# Fitting a helical minibinder to a DUF982 protein

A hydrophobic patch bordered by polar groups poses two problems at once: a binder must cover the nonpolar surface while leaving the nearby amides and charges with partners or access to water. The target here, a DUF982 domain-containing protein from Mesorhizobium, presented such a site across its helices and loops.

Target sequence: MPMRHPADIAIYPNDLEMLQRVFIRHCTANQCSMASTMAHDTASELISLFQAGIEDEAELDLILSRRSQPFRKAG

Starting binder, 88 residues: MSEEEEKKELLKKGAAMYVLYKIFGGQIGKISIEGLKEFIEALKKELEKVEKLKDFDKEEFEEAYNGLKRIKEAYEKLLEEKEKEENQ

The predicted pose of the binder on its target:
Amino acid sequence: MPMRHPADIAIYPNDLEMLQRVFIRHCTANQCSMASTMAHDTASELISLFQAGIEDEAELDLILSRRSQPFRKAG
Amino acid sequence: MSEEEEKKELLKKGAAMYVLYKIFGGQIGKISIEGLKEFIEALKKELEKVEKLKDFDKEEFEEAYNGLKRIKEAYEKLLEEKEKEENQ
Repeated sequence: MPMRHPADIAIYPNDLEMLQRVFIRHCTANQCSMASTMAHDTASELISLFQAGIEDEAELDLILSRRSQPFRKAG
Repeated sequence: MSEEEEKKELLKKGAAMYVLYKIFGGQIGKISIEGLKEFIEALKKELEKVEKLKDFDKEEFEEAYNGLKRIKEAYEKLLEEKEKEENQ
């Protein structure tokens, strides 16, 4: 069987469970309601990152945490 | 951890999953019949977890539970349509 994948990314239920963990962690850290626009934007970004090939939970955590960190001069 | 904190955590998980299914749901039309069945089973299990919170009378419970239930029902209807097309 050829290893051809269409442009559509196959997402399985276990992938949504992993994305749920990252999503909750990020929203909790930012004190963000699940109903908020910020929460919906975060969920959209997570799914987009996954579909772009970033499937690792720790990597997704790092990407989101780096965006949340304010820039500070090294002290 | 108290029973109330445990119920709040379960509800937060349900609400988060509802948001993810809403965004993912725009892509469900391209999924295979087999994949659709997997998601219906996953939604069934998620609803069972949230259903434990029926005695936890909050607006947040109703929104997450009814939202996930509506998504599962839409997926079941889509499955019926896809199976009908395959038989034609």

All structures and outcomes were computed rather than measured, so every statement about binding is a prediction from a modelled interface.

At the start, binder helix 1 lay against target Leu16, Phe23, Met34 and Ile47, while helix 2 met target Ile11, Tyr12 and Pro13. Each design was made from, and compared with, the best binder so far, called the parent.

1. The first design had methionine in place of Tyr21, which touched target Leu16, and phenylalanine in place of Ala42, which touched target Pro13. It was predicted to bind more weakly. Both contacts persisted, and the phenylalanine reached target Glu17 as binder Met17 lost it. This exchange did not clearly explain the loss.

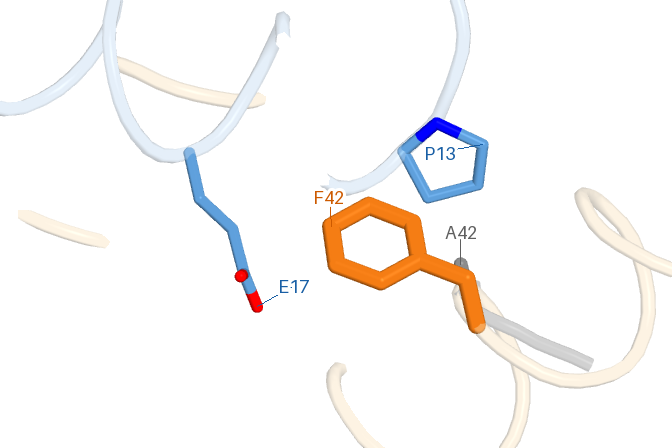
Phenylalanine (orange) in place of binder Ala42 (gray), with target Pro13 and Glu17 in blue. Throughout, dashed lines are the polar contacts of just the one model drawn; the text goes by what most predictions agree on, which may be fewer bonds.

2. Methionine was put in place of Lys12, which lay against target Met34, and leucine in place of Phe39, whose ring spanned target Ile11, Tyr12, Pro13 and Leu16. A large predicted loss followed. The methionine shifted to target Ile24, the leucine only grazed the surface, and binder Gln27 lost its hydrogen bond to target Gln51. Poorer filling of the ring's site may have contributed.

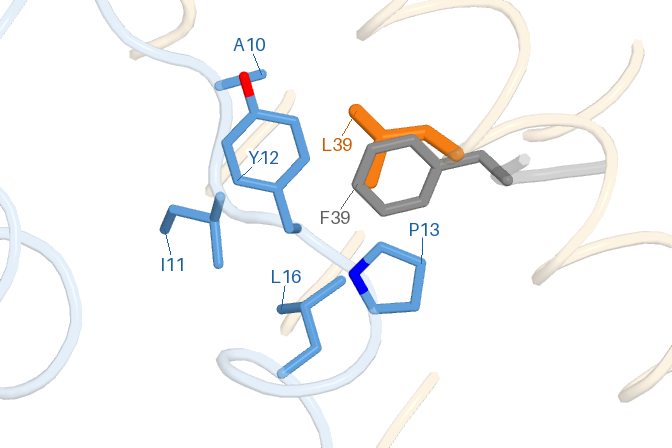
Leucine in place of binder Phe39, beside target Ile11, Tyr12, Pro13 and Leu16.

3. Helix 2 received glutamine in place of Gly35, which had no stable contact, with alanine in place of Glu38 and phenylalanine in place of Ala42, both neighbours of target Pro13. Predicted binding was much weaker. The binder could not be placed reliably, so no contact could be blamed.

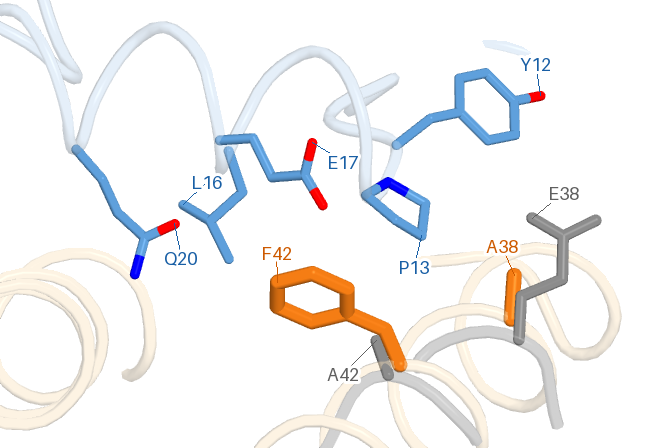
Phenylalanine in place of binder Ala42 and alanine in place of Glu38, near target Tyr12, Pro13 and Glu17.

4. This design carried leucine in place of Gly14, which had no lasting target contact, plus leucine in place of Phe39 and phenylalanine in place of Ala42, which shared target Pro13. It was predicted to bind far more weakly. Binder Leu39 retained only the proline, Leu14 found no partner, and Lys13 lost its backbone hydrogen bond to target Gln20. The new ring apparently could not offset these changes.

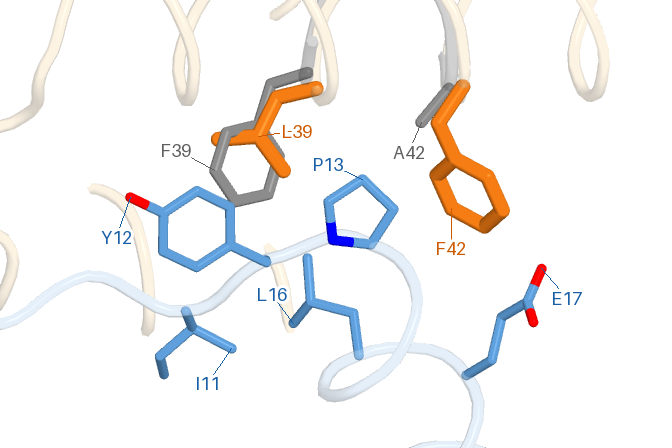
Leucine in place of binder Phe39 and phenylalanine in place of Ala42, around target Pro13, Leu16 and Glu17.

5. Leucine in place of Phe39 and phenylalanine in place of Ala42 were next tried as a pair, altering the same contacts around target Pro13. The predicted loss was again large, and no dependable pose emerged. The mutation of binder Gly14 was therefore not needed for the damage.

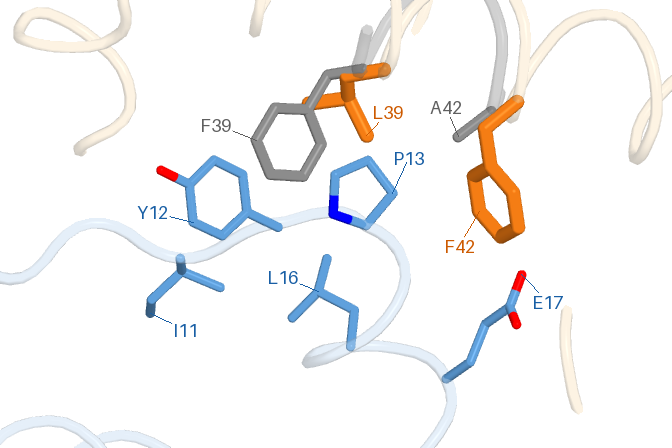
Leucine in place of binder Phe39 and phenylalanine in place of Ala42, overlaid on the parent's pose near target Pro13 and Leu16.

6. Tyrosine went in place of Met17, which touched target Leu16, Glu17 and Gln20; proline in place of Lys30, a loop residue without a steady partner; and asparagine in place of Phe39, the ring beside target Pro13. Predicted binding fell sharply. The binding geometry was uncertain, leaving crowding, loop stiffening and lost hydrophobic surface all possible.

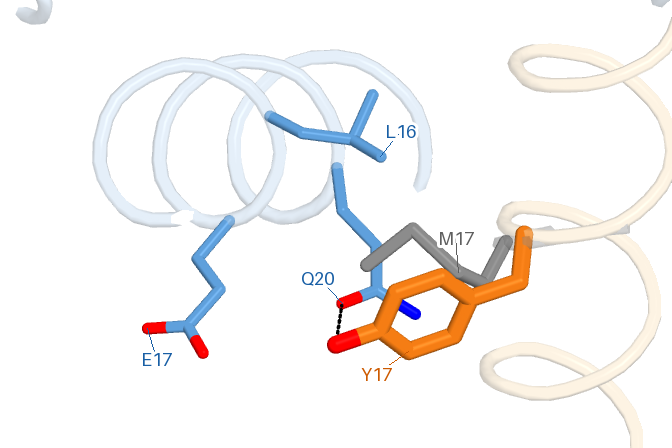
Tyrosine in place of binder Met17, with target Leu16, Glu17 and Gln20.

7. Three hydrophobic positions changed together: valine in place of Ala16, which faced target Phe23, Ile24 and Met34, with isoleucine in place of Phe24 and tryptophan in place of Phe39, which shared target Ile11 and Leu16. The design was predicted to bind much more weakly. Tryptophan kept the old ring's partners, but binder Ala15 lost target Met34 and binder Val19 lost target Phe23. The branched valine at position 16 may have displaced helix 1.

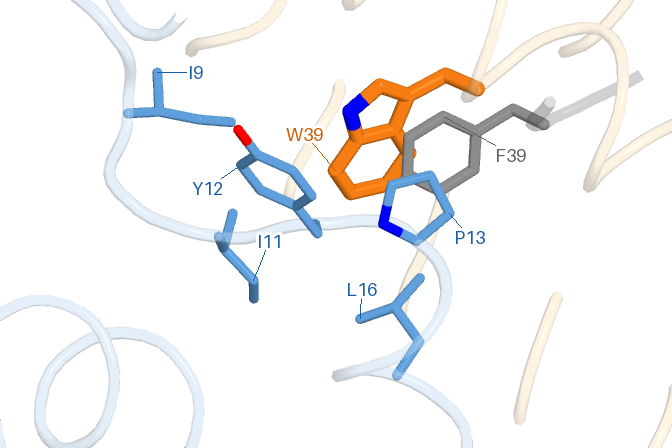
Tryptophan in place of binder Phe39, beside target Ile11, Tyr12, Pro13 and Leu16.

8. Leucine was put in place of Lys12, against target Met34, and glutamine in place of Gly35, which had no stable contact. The result was a predicted gain, and this design became the parent. Leucine kept the methionine contact, while glutamine hydrogen-bonded to the backbone of target Ile11 and, along with binder Glu38, met target Tyr12. Either a more nonpolar partner for methionine or an amide for the loop backbone could have helped.

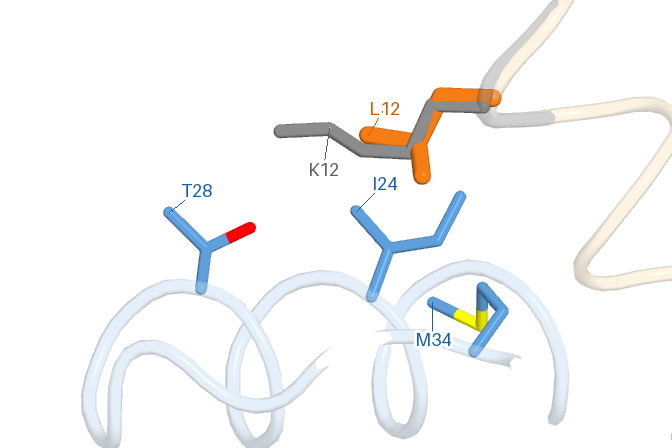
Leucine in place of binder Lys12, near target Ile24, Thr28 and Met34.

9. Helix 1 received leucine in place of Ala16, among target Phe23, Ile24 and Met34, and glutamine in place of Met17, across target Leu16, Glu17 and Gln20. Binding was predicted to be far weaker, and no trustworthy pose was found. As in design 7, position 16 may have lacked room, although the more polar residue at 17 could also have been costly.

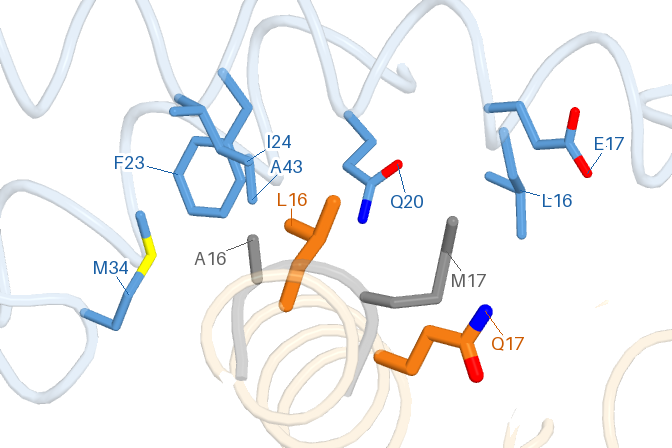
Leucine in place of binder Ala16 and glutamine in place of Met17, overlaid on the parent's pose near target Gln20, Phe23 and Ile24.

10. This design combined lysine in place of Ala15, methionine in place of Tyr21 and phenylalanine in place of Ala42, residues touching target Met34, Leu16 and Pro13, respectively. It was predicted to bind more tightly and became the parent. Those contacts remained, the phenylalanine added target Glu17, and binder Glu34 reached target Tyr12, although binder Glu46 approached the like charge of target Glu17. Two of these mutations had produced a loss in design 1, so the difference presumably lay in the lysine's longer chain, the mutations inherited from design 8, or both.

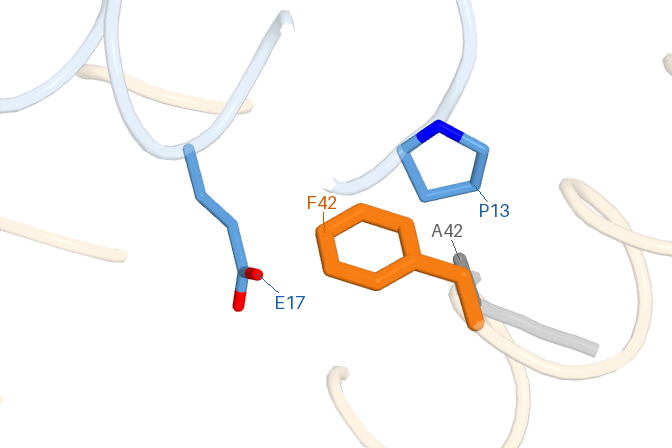
Phenylalanine in place of binder Ala42, with target Pro13 and Glu17.

11. Glutamate went in place of Lys13, which made a backbone hydrogen bond to target Gln20, and alanine in place of Glu38, which touched target Tyr12 and Pro13. Predicted binding was essentially unchanged, and the parent was kept. The hydrogen bond survived charge reversal, as a main-chain interaction can, and alanine still reached the proline.

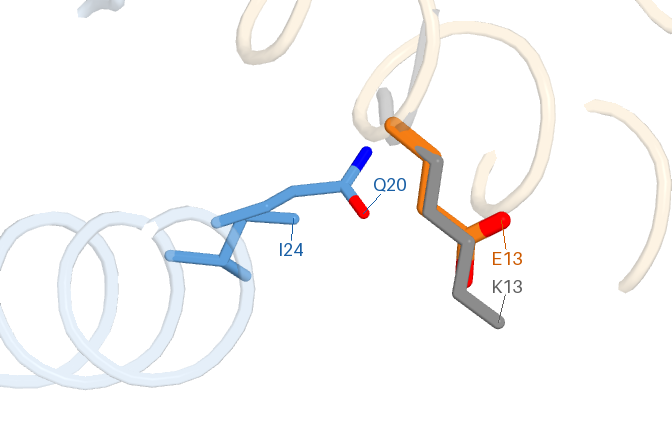
Glutamate in place of binder Lys13, with target Gln20 and Ile24.

12. Valine was put in place of Phe24 and leucine in place of Phe39, both rings bordering target Ile11, with leucine in place of Ile71, a helix 3 residue lacking steady target contact. Predicted binding stayed about level, and the parent stood. Valine only brushed the target, while binder Leu39 held target Tyr12 and Pro13. Binder Phe42 now covered target Leu16, perhaps helping this parent tolerate a leucine that had earlier accompanied large losses.

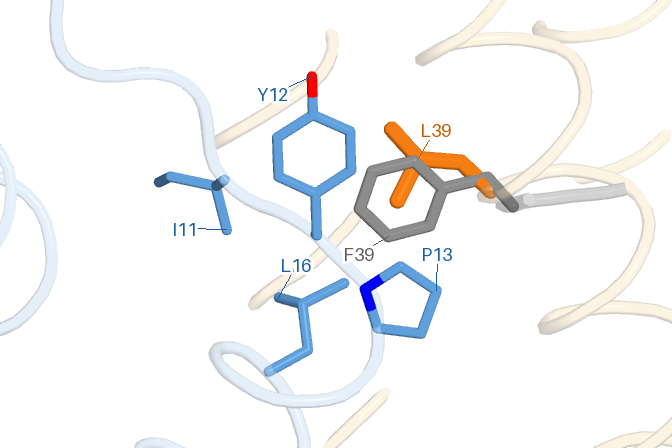
Leucine in place of binder Phe39, among target Ile11, Tyr12, Pro13 and Leu16.

13. The next design had methionine in place of Gln27, which skimmed target Ile47, Ser48 and Gln51, with arginine in place of Glu34 and asparagine in place of Phe39, which shared target Tyr12. It was predicted to bind more weakly. Methionine and arginine made only glancing contacts, and asparagine hydrogen-bonded to the backbone of target Ile11. That bond probably did not repay the lost hydrophobic packing.

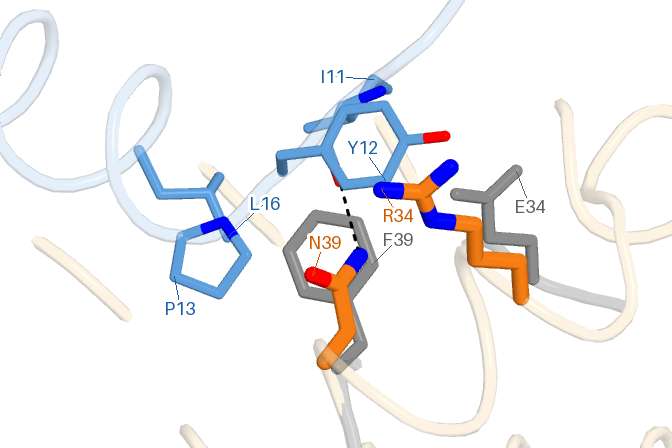
Asparagine in place of binder Phe39 and arginine in place of Glu34, near target Ile11, Tyr12 and Pro13.

14. Serine went in place of Val19, which touched target Phe23 and His40, and methionine in place of Gln35, which bonded to the backbone of target Ile11. The predicted loss was large. Serine lost the histidine contact, while methionine still lay against target Tyr12 but made no hydrogen bond. Both the thinner packing and the missing amide were plausible causes.

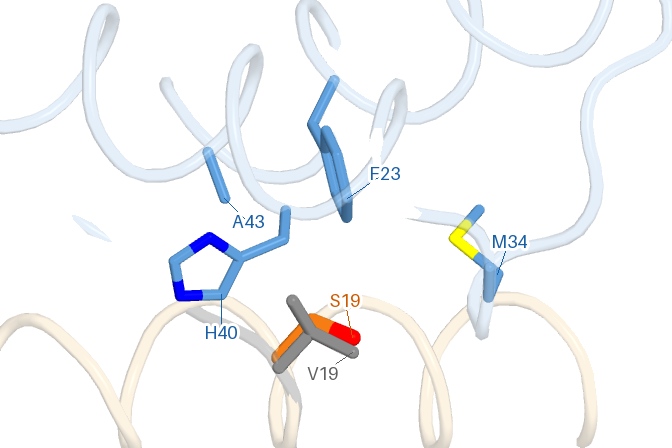
Serine in place of binder Val19, with target Phe23, Met34, His40 and Ala43.

15. Glutamate in place of Lys13, beside target Gln20, was paired with valine in place of Phe24, beside target Ile11. Predicted binding weakened. The backbone hydrogen bond held, but valine exchanged target Ile11 for Ile47, and binder Met17 and Glu34 lost target Glu17 and Tyr12, respectively. Each mutation had appeared in a neutral design, suggesting that their costs added up or depended on context.

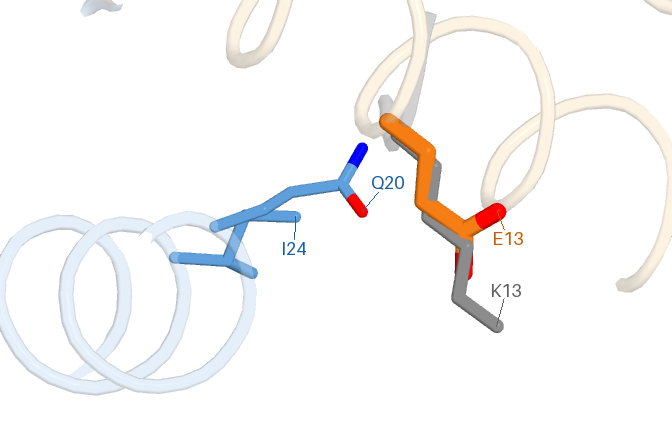
Glutamate in place of binder Lys13, beside target Gln20 and Ile24.

16. Arginine was put in place of Glu6, which had no regular target partner, and alanine in place of Glu38, against target Tyr12 and Pro13. The prediction scarcely moved, and the parent was retained. Alanine again kept only the proline contact, suggesting that the tyrosine contact from this position mattered little.

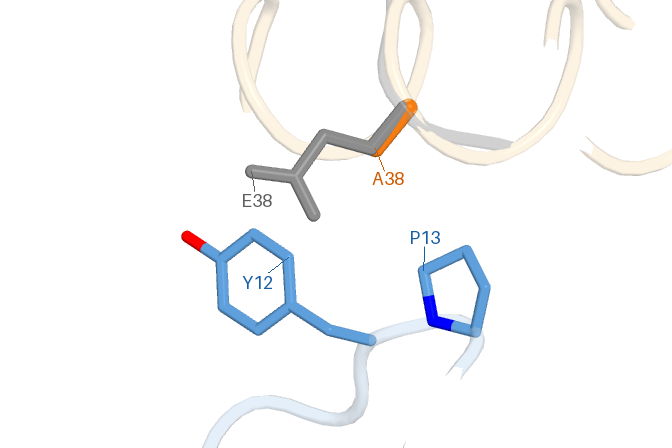
Alanine in place of binder Glu38, with target Tyr12 and Pro13.

17. Tyrosine went in place of Phe24, which touched target Ile11, and aspartate in place of Glu34, which touched target Tyr12. Predicted binding was about the same, so neither mutation was kept. The new tyrosine hydrogen-bonded to the backbone of target Ile11 and reached target Ile47, whereas the shorter aspartate lost contact. These effects may have cancelled, or both may have been small.

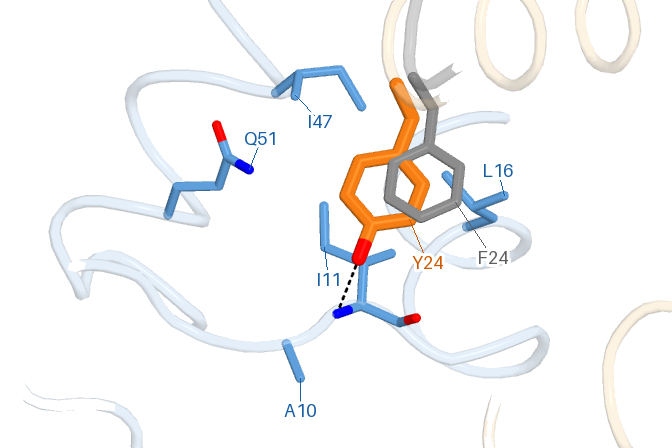
Tyrosine in place of binder Phe24, near target Ile11, Leu16 and Ile47.

The best binder overall was design 10, predicted to bind more tightly than the start. It carried leucine in place of Lys12, lysine in place of Ala15, methionine in place of Tyr21, glutamine in place of Gly35 and phenylalanine in place of Ala42.

Final sequence: MSEEEEKKELLLKGKAMYVLMKIFGGQIGKISIEQLKEFIEFLKKELEKVEKLKDFDKEEFEEAYNGLKRIKEAYEKLLEEKEKEENQ

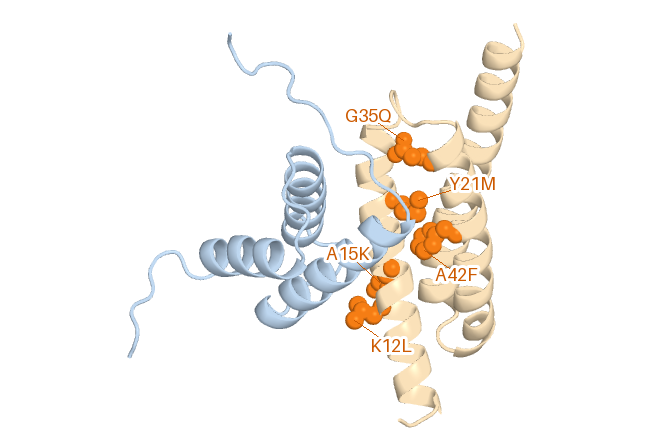
The final complex, with the target pale blue, the binder pale orange and side chains that differ from the start as orange spheres.

For this target, the predictions favored a largely nonpolar face on binder helix 1: small Ala16 against target Phe23, Ile24 and Met34, flanked by Met17 and Val19. Binder Leu20 and Ile23 covered target Ala43 and Ile47 but were never varied. Leucine at 12 and lysine at 15, both against target Met34, arrived in improved designs, though neither was tested alone.

On helix 2, the predictions favored glutamine at 35 to pair with the backbone of target Ile11, and phenylalanines at 39 and 42 around target Pro13. The ring at 42, like methionine at 21, was favored only alongside the other retained mutations. Binder positions 6 and 38 tolerated change in the best design. The mutations to avoid, each judged in combination with others, were larger residues at 16, polar replacements at 17, 19 or 39, and removal of the amide at 35.